# Fitting a minibinder to a RidA family protein

How can one small protein satisfy exposed backbone, greasy side chains and charged groups all at once? This site on a RidA family protein from Gammaproteobacteria presents all three, and any polar group that a binder covers needs a partner to replace the water it loses. Every structure and binding effect here comes from a computer model's assessment of the interface, with nothing measured.

Target sequence: MNTQALYSNVRMSQTLVHQDMVYLAGRFADSAPLENDLREQADNILMAIERLLIEAGTDKTRLLSATIYLKNIEADIEAMDLIWKQWLPEGVTPARATLEADALKPDILVEVAIIATL

Starting binder, 92 residues: GATPFNVLVAFFGPDGRLEEVVNLRLTLDDRGRIEVTIVQALSLGPLPRRLRRAARRAVRRYARRGRRRRSDDDLEELRAVAEEIVEDVARA

Backbone model:
Amino acid sequence: MNTQALYSNVRMSQTLVHQDMVYLAGRFADSAPLENDLREQADNILMAIERLLIEAGTDKTRLLSATIYLKNIEADIEAMDLIWKQWLPEGVTPARATLEADALKPDILVEVAIIATL
Amino acid sequence: GATPFNVLVAFFGPDGRLEEVVNLRLTLDDRGRIEVTIVQALSLGPLPRRLRRAARRAVRRYARRGRRRRSDDDLEELRAVAEEIVEDVARA
Repeated sequence: MNTQALYSNVRMSQTLVHQDMVYLAGRFADSAPLENDLREQADNILMAIERLLIEAGTDKTRLLSATIYLKNIEADIEAMDLIWKQWLPEGVTPARATLEADALKPDILVEVAIIATL
Repeated sequence: GATPFNVLVAFFGPDGRLEEVVNLRLTLDDRGRIEVTIVQALSLGPLPRRLRRAARRAVRRYARRGRRRRSDDDLEELRAVAEEIVEDVARA
């Protein structure tokens, strides 16, 4: 597992755990997503995030912030809000920003980047 | 087709203090060109501008060489470019 950057002052990773903080790289759906199916893509992403948090030694009760990018925010923000609220544990209210951004392919509707604590 | 590759780049100061975490998205288009986007940044200084300048230099250098077929796997190619960008940033 020699994936350290060439200098000690710069590191590249998919998950960073540092001083009780956990950062995840932004996530798209891992498998070929169903076209125009926000729920399926979001569920795939959120399941992967939950798994990564557990592997890092934490869980979704410890979320601090989330940045959600939607390909078409006008069309999808209400559905995404519902999916997000349903996924969160009761009483957990991370800071959240939802922004519009083009996905890399027409069939990518959502990307989620999260920060949590241990 | 092109698959996005997202990665965190963490910048630590000389005393081990975390100064910046940048969430990058690298994409490979149908022409083999790679684009780098800063998706999110948490900064304690002017690193976003420095990172952008370093990333642009690395992309320009990579583009001049053209995409070499070191792997048929788009993800491996994007990962290699991300490593090159990190190296260039660390050198600056």

Each design mutates the incumbent, the best design so far, and its mutations carry forward only if it ranks higher. Residues belong to the binder unless marked as the target's.

## Design 1: leucine in place of Val9, arginine in place of Leu18, asparagine in place of Val21

Problem. First-strand Val9 grazes target Val10 and Arg11. Loop residue Leu18 rests on target His18 and Tyr23, and second-strand Val21 shares that tyrosine. How do the mutations fare?

Solution. Predicted binding is greatly reduced, and no reliable pose emerges. Polar replacements may spoil the cover over target Tyr23, although no mutation is isolated.

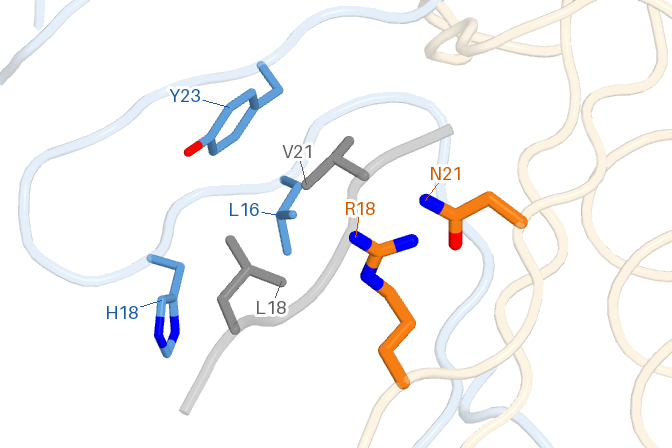
Arginine in place of Leu18 and asparagine in place of Val21, overlaid on the earlier pose near target Leu16, His18 and Tyr23, with old side chains gray, new ones orange and target residues blue. These views use one predicted model apiece and draw its polar contacts as dashes; some don't hold up in repeat predictions, and the text doesn't count them.

## Design 2: phenylalanine in place of Ala90

Problem. Ala90, in the second helix, touches target Tyr7 and Val10. What does a large ring do here?

Solution. It is predicted to be advantageous, and this design becomes the incumbent. Phe90 keeps both contacts and adds target Ser8 and Asn9, probably burying surface that a methyl group cannot reach.

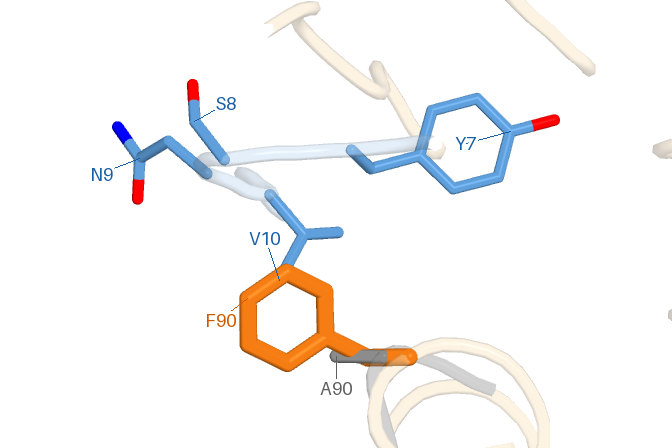
Phenylalanine in place of Ala90, beside target Tyr7, Ser8, Asn9 and Val10.

## Design 3: arginine in place of Leu8

Problem. First-strand Leu8 pairs its backbone with target Ser13 and nestles among target Thr15, Tyr23, Leu24 and Ala25. How does arginine compare?

Solution. The design ranks far lower and cannot be placed with confidence. This largely nonpolar pocket probably offers little compensation for stripping water from a charge.

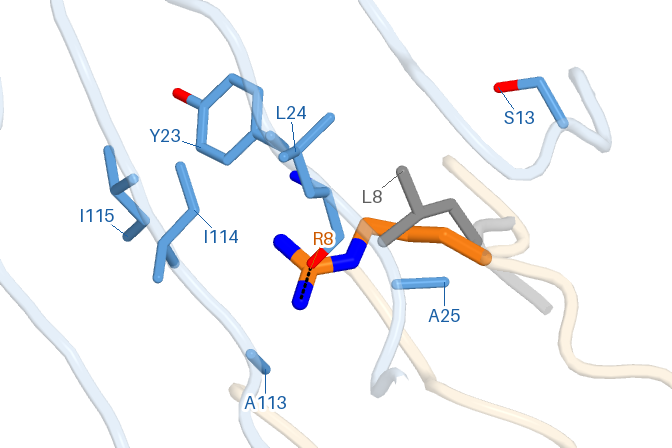
Arginine in place of Leu8, near target Ser13, Tyr23, Leu24 and Ala25.

## Design 4: aspartate in place of Thr3, alanine in place of Val7, tyrosine in place of Phe90

Problem. On the first strand, Thr3 skims target Lys105 and Val7 meets target Met12 and Ser13. Phe90 covers target Tyr7 through Val10. What is the net effect?

Solution. The predicted effect is strongly negative. Asp3 forms a salt bridge with target Lys105, but Ala7 loses target Ser13, and Tyr90 touches only target Gln4 and Val10. Asn6 also loses its hydrogen bond to target Gly26. These losses plausibly outweigh the charge pair.

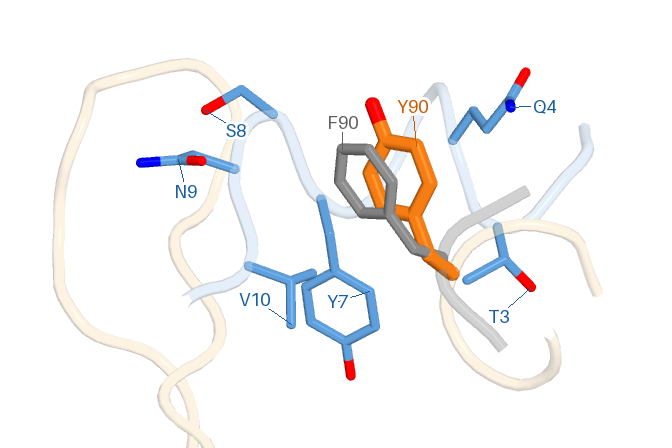
Tyrosine in place of Phe90, near target Gln4, Tyr7 and Val10.

## Design 5: arginine in place of Leu8 and Phe12, glutamate in place of Arg25

Problem. Leu8 fills its pocket, first-strand Phe12 lies against target Asn9, Arg11 and His18, and second-strand Arg25 forms a salt bridge with target Glu111. What follows from changing their charges?

Solution. The combination is predicted to be severely damaging, leaving no dependable pose. Arg8 alone has that effect in design 3, and repulsion near target Arg11 and Glu111 may add to it.

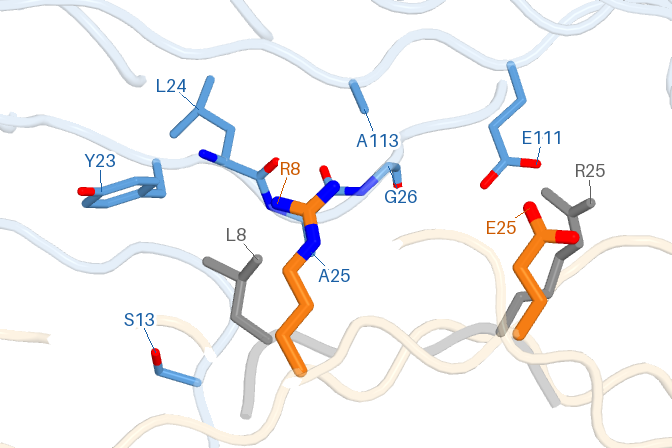
Arginine in place of Leu8 and glutamate in place of Arg25, overlaid on the earlier pose near target Tyr23 and Glu111.

## Design 6: tyrosine in place of Phe5, isoleucine in place of Val39, lysine in place of Arg79

Problem. First-strand Phe5 brushes target Gln14, and second-helix Arg79 brushes target Met12. Third-strand Val39 meets target Tyr69 through packing and a backbone hydrogen bond. Do conservative mutations matter?

Solution. Predicted binding is improved, and all three enter the incumbent. Tyr5 lightly touches target Met12 and Gln14, Ile39 keeps valine's contacts, and Lys79 has no lasting partner. Elsewhere, Asn23 gains a hydrogen bond to the backbone of target Leu24 and contact with target Ala25, so the benefit may be indirect.

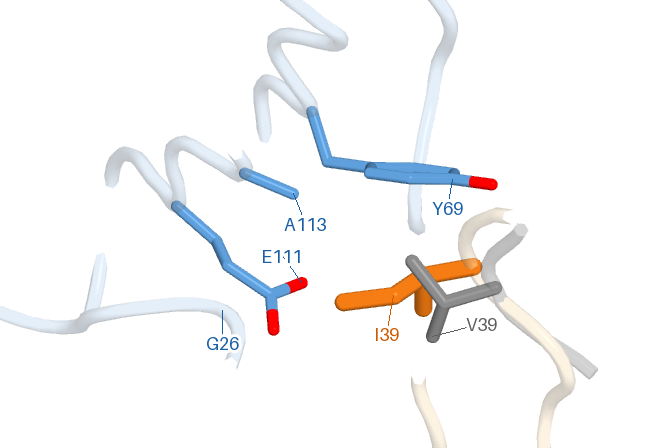
Isoleucine in place of Val39, near target Tyr69 and Glu111.

## Design 7: isoleucine in place of Phe11, histidine in place of Leu18, proline in place of Leu47

Problem. First-strand Phe11 contacts target Tyr7 and Val10, Leu18 covers target Leu16, His18 and Tyr23, and first-helix Leu47 hardly reaches target Tyr7. Where does this design rank?

Solution. It ranks far lower. Ile11 keeps both partners, but His18 retains only the target's His18, and Pro47 has no stable contact. Lost hydrophobic cover is a likely cause, and proline may also disturb the helix.

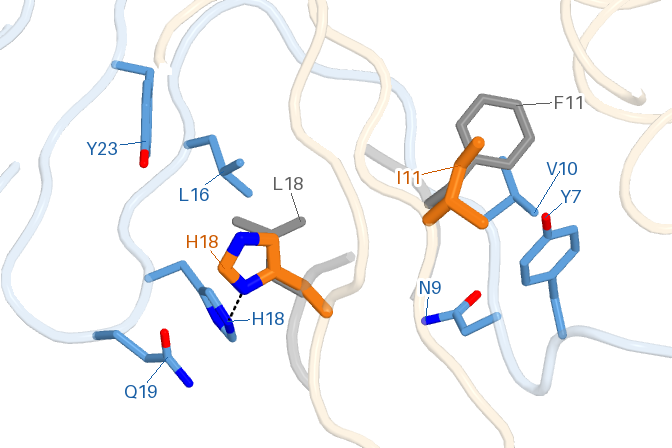
Isoleucine in place of Phe11 and histidine in place of Leu18, near target Tyr7, Val10, His18 and Tyr23.

## Design 8: tryptophan in place of Phe11

Problem. Phe11 sits against target Tyr7 and Val10. What does a larger ring change?

Solution. The mutation is predicted to be neutral, so Phe11 stays. Trp11 shifts to target Asn9. Backbone hydrogen bonds to target Ser8 disappear while Asp29 gains a salt bridge with target Lys105, perhaps an even trade.

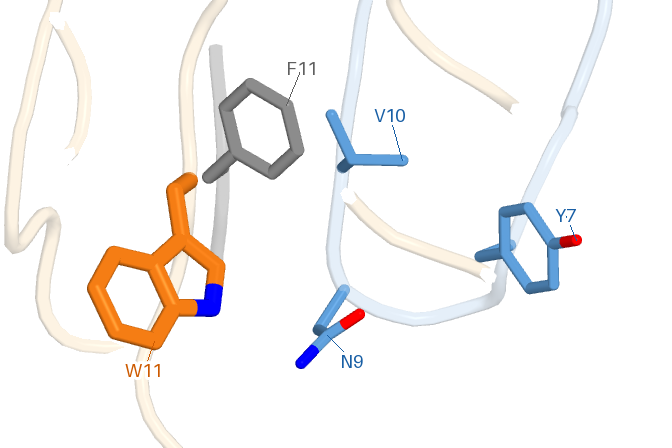
Tryptophan in place of Phe11, beside target Tyr7, Asn9 and Val10.

## Design 9: valine in place of Ile39

Problem. Ile39 touches target Tyr69 with side chain and backbone. What happens on restoring valine?

Solution. Predicted binding is essentially unchanged, and the incumbent keeps Ile39. Valine makes the same contacts, suggesting that design 6 owes its gain more to Tyr5, Lys79 or both. Asn23 loses its bond to target Leu24, which therefore seems dispensable.

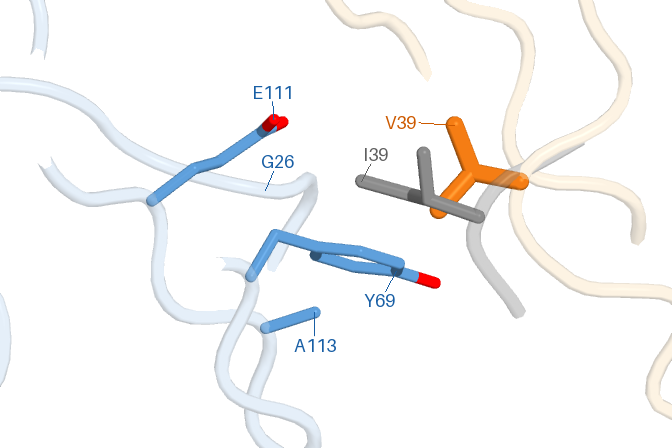
Valine in place of Ile39, near target Tyr69 and Glu111.

## Design 10: glycine in place of Leu8, lysine in place of Glu35

Problem. Leu8 occupies the pocket beside target Tyr23, while third-strand Glu35 has no regular partner. How does this pair fare?

Solution. It is predicted to be highly deleterious. Gly8 still pairs with target Ser13 but leaves the pocket empty, and a salt bridge from Lys35 to target Asp102 apparently cannot compensate. Together with design 3, this suggests that the pocket needs nonpolar bulk.

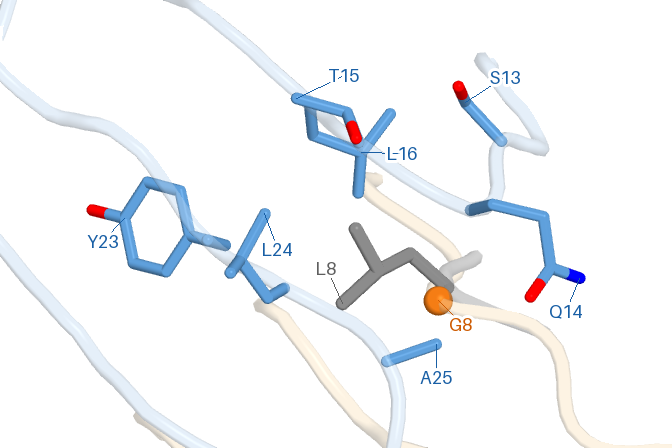
Glycine in place of Leu8, near target Ser13, Thr15, Tyr23, Leu24 and Ala25.

## Design 11: proline in place of Arg25, histidine in place of Glu83

Problem. Arg25 pairs with target Glu111 and lies along target Phe28 and Leu104. Second-helix Glu83 touches target Met12. What is the predicted effect?

Solution. It is strongly negative, and the binder's placement becomes uncertain. Proline removes both a charge and a backbone hydrogen-bond donor from a strand, making it the likelier culprit, though His83 is not tested alone.

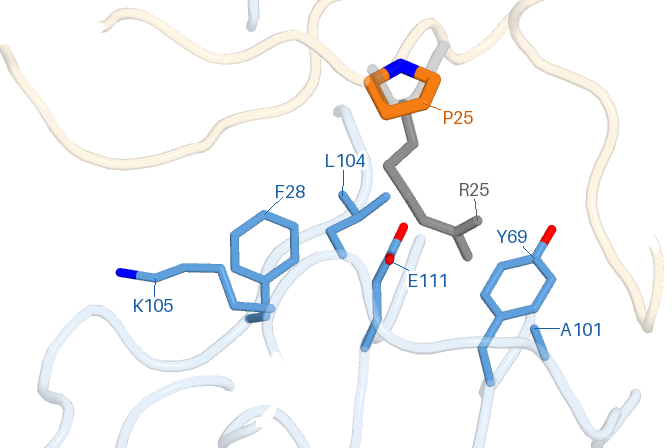
Proline in place of Arg25, near target Phe28, Leu104 and Glu111.

## Design 12: tyrosine in place of Phe11, asparagine in place of Phe90

Problem. Both phenylalanines contact target Tyr7 and Val10. How do more polar side chains compare?

Solution. The design ranks lower. Asn90 hydrogen-bonds to the backbone of target Asn9 and Val10, but neither new residue holds target Tyr7, and Phe12 and Gly13 lose backbone bonds to target Ser8. The new bonds probably fail to repay those losses.

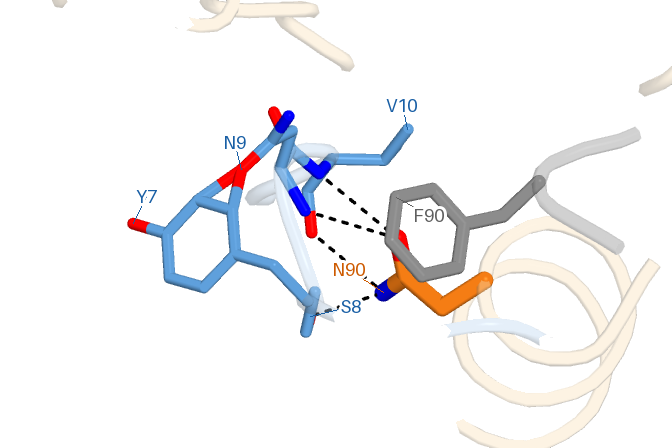
Asparagine in place of Phe90, beside target Tyr7, Ser8, Asn9 and Val10.

## Design 13: alanine in place of Phe11, arginine in place of Ile39

Problem. Phe11 meets target Tyr7 and Val10, and Ile39 meets target Tyr69. What comes of removing a ring and adding a charge?

Solution. The pair is predicted to be beneficial, giving a new incumbent. Ala11 still touches target Tyr7. Arg39 lies against target Tyr69, hydrogen-bonds to it and forms a salt bridge with target Glu111. Arginine's long stem and charged tip seem to suit this aromatic and acidic corner, although neither mutation is isolated.

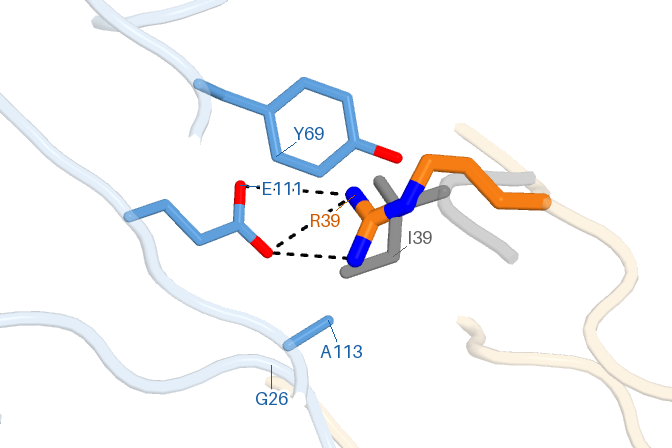
Arginine in place of Ile39, near target Tyr69 and Glu111.

## Design 14: isoleucine in place of Ala10, glycine in place of Ala11, tryptophan in place of Glu20

Problem. Ala10 pairs its backbone with target Arg11 and touches target Leu16. Ala11 and second-strand Glu20 contact target Tyr7, the glutamate with a hydrogen bond. What does redistributing bulk do?

Solution. Predicted binding is reduced. Ile10 adds packing against target Arg11, but Gly11 only grazes target Asn9, and Trp20 moves to target Val10. Releasing target Tyr7 may be the cost, and glycine may also loosen the strand.

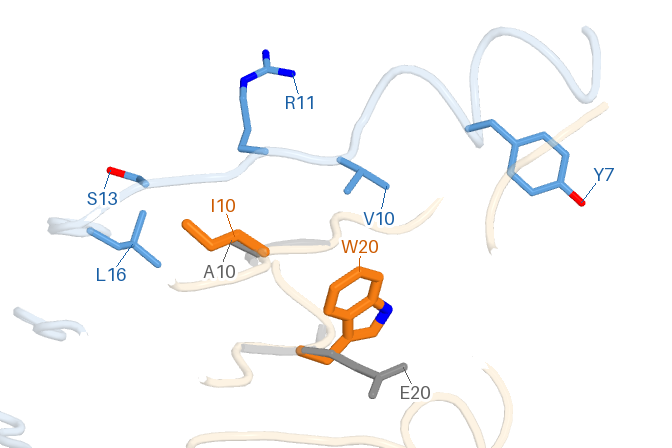
Isoleucine in place of Ala10 and tryptophan in place of Glu20, near target Tyr7, Val10, Arg11 and Leu16.

## Design 15: tryptophan in place of Phe12, isoleucine in place of Arg50, serine in place of Phe90

Problem. Phe12 lies against target Asn9, Arg11 and His18, and first-helix Arg50 hydrogen-bonds to target Thr3. In this incumbent, Phe90 contacts target Thr3, Gln4 and Val10. Which way does the balance tip?

Solution. The predicted effect is negative. Trp12 adds target Leu16 and a hydrogen bond to target His18, and Ile50 finds target Tyr7, but Ser90 merely skims target Gln4. As in design 12, losing the Phe90 ring may be responsible.

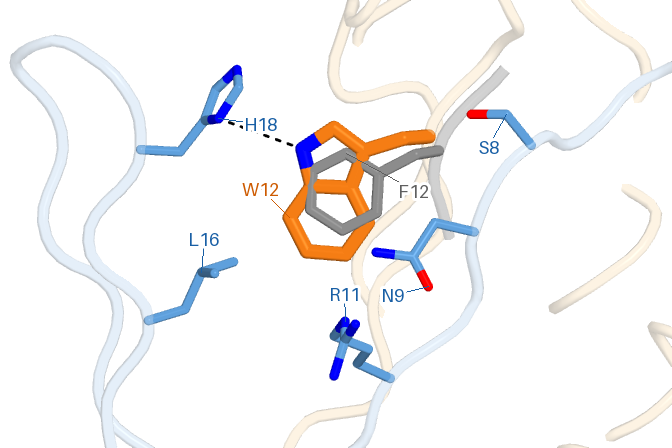
Tryptophan in place of Phe12, near target Asn9, Arg11, Leu16 and His18.

## Design 16: proline in place of Leu8, valine in place of Arg39

Problem. Leu8 fills its pocket and pairs with target Ser13, while Arg39 engages target Tyr69 and Glu111. How do compact nonpolar replacements fare?

Solution. They are predicted to be very damaging, with no trustworthy pose. Proline lacks the amide hydrogen used in strand pairing, and valine cannot form the salt bridge, so both may contribute.

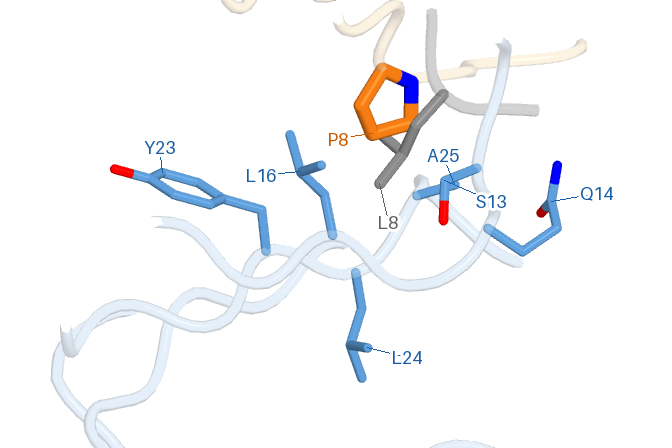
Proline in place of Leu8, near target Ser13, Tyr23, Leu24 and Ala25.

## Design 17: histidine in place of Gly13, asparagine in place of Leu18

Problem. The Gly13 backbone hydrogen-bonds to target Ser8, and Leu18 covers target Leu16, His18 and Tyr23. How does this loop respond?

Solution. The design ranks far lower, and its position on the target is unresolved. A polar residue again replaces Leu18, plausibly weakening the packing, and histidine may strain a turn suited to glycine.

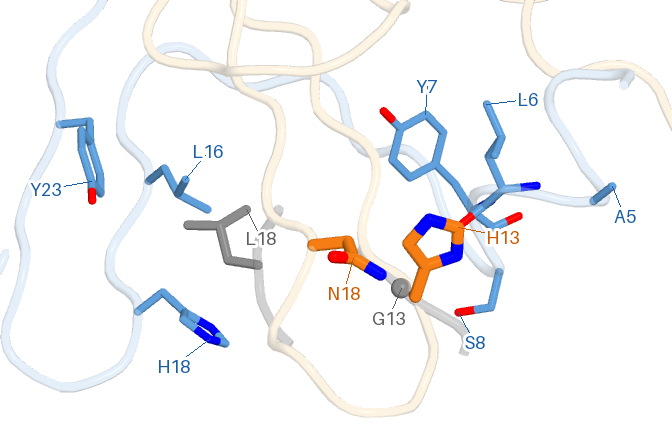
Histidine in place of Gly13 and asparagine in place of Leu18, overlaid on the earlier pose near target Ser8, Leu16, His18 and Tyr23.

## Design 18: leucine in place of Gly45

Problem. Loop residue Gly45 makes no persistent target contact. Does its identity matter?

Solution. Predicted binding is sharply reduced. Leu45 also lacks a steady partner, yet Glu35 loses a salt bridge with target Lys105, and Arg50 and Val89 lose hydrogen bonds to target Thr3. Local contacts do not explain this; the loop may need a backbone shape that favors glycine.

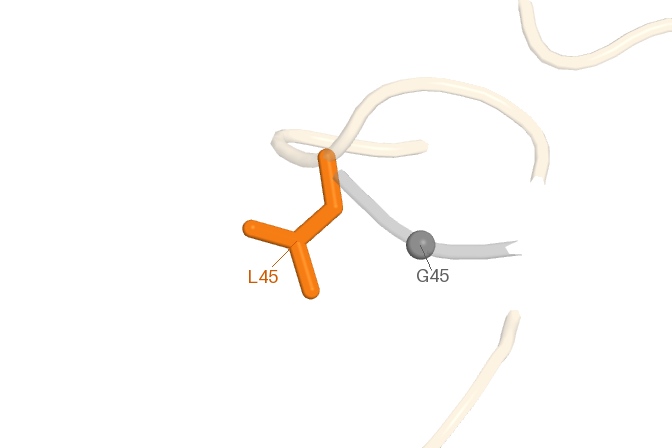
Leucine in place of Gly45, with the old binder overlaid on the new pose and no target residue close enough to draw.

## Design 19: isoleucine in place of Leu42, asparagine in place of Arg50

Problem. Third-strand Leu42 brushes target Tyr23, and Arg50 hydrogen-bonds to target Thr3. What do these mutations bring?

Solution. They are predicted to be strongly deleterious. Ile42 gains packing against target Tyr23 and Ile115, while Asn50 gives up the hydrogen bond and only grazes target Tyr7. Contacts with target Lys105 and Ile108 vanish elsewhere, suggesting a shifted fit, though the size of the drop is not clearly explained.

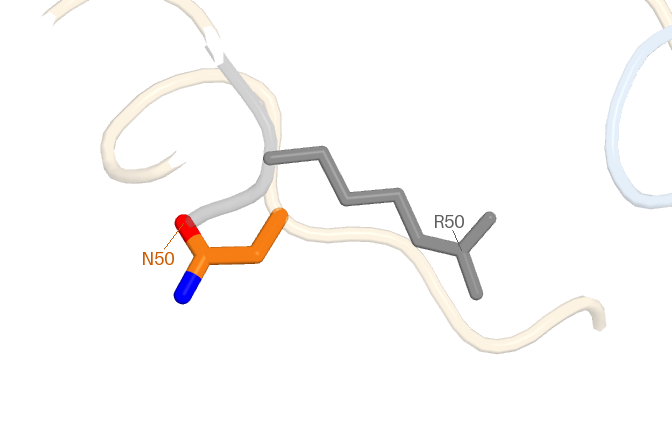
Asparagine in place of Arg50, with the old binder overlaid on the new pose and no target residue close enough to draw.

## What this target wants from a binder

Design 13 is the overall best, ranking far higher than the start with a confidently predicted interface. It carries Phe90 from design 2, Tyr5 and Lys79 from design 6, and its own Ala11 and Arg39.

Final sequence: GATPYNVLVAAFGPDGRLEEVVNLRLTLDDRGRIEVTIRQALSLGPLPRRLRRAARRAVRRYARRGRRRRSDDDLEELKAVAEEIVEDVFRA

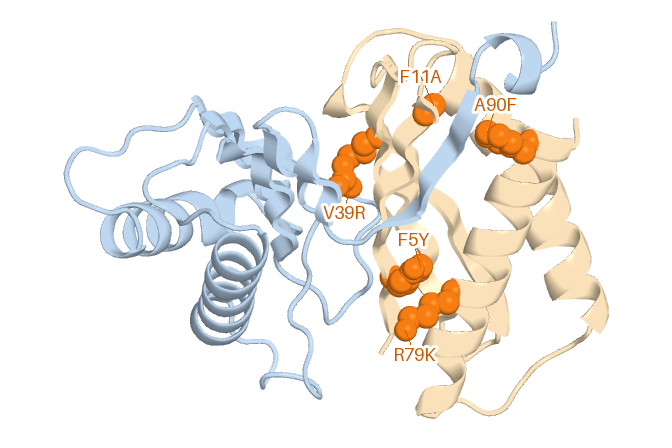
The whole final complex, with the target pale blue, the binder pale orange and side chains that differ from the start as orange spheres.

The predictions favor a first strand that pairs, through positions 8, 10 and 12, with the target backbone from Ser8 to Ser13. Around it they favor nonpolar side chains: Leu8 in the pocket of target Tyr23, Leu24 and Ala25, Leu18 over target Leu16, His18 and Tyr23, and Phe90 against target Val10. Single mutations support positions 8 and 90, whereas the case for Leu18 rests on combinations. Near target Glu111, the best design offers positive charge from Arg25 and Arg39. Position 11 appears permissive in size.

The predictions argue against charging or emptying the Leu8 pocket, putting proline in interface strands, making positions 18 or 90 polar, and adding bulk at Gly45. In these designs, a new salt bridge or hydrogen bond does not make up for lost packing at position 8 or 90.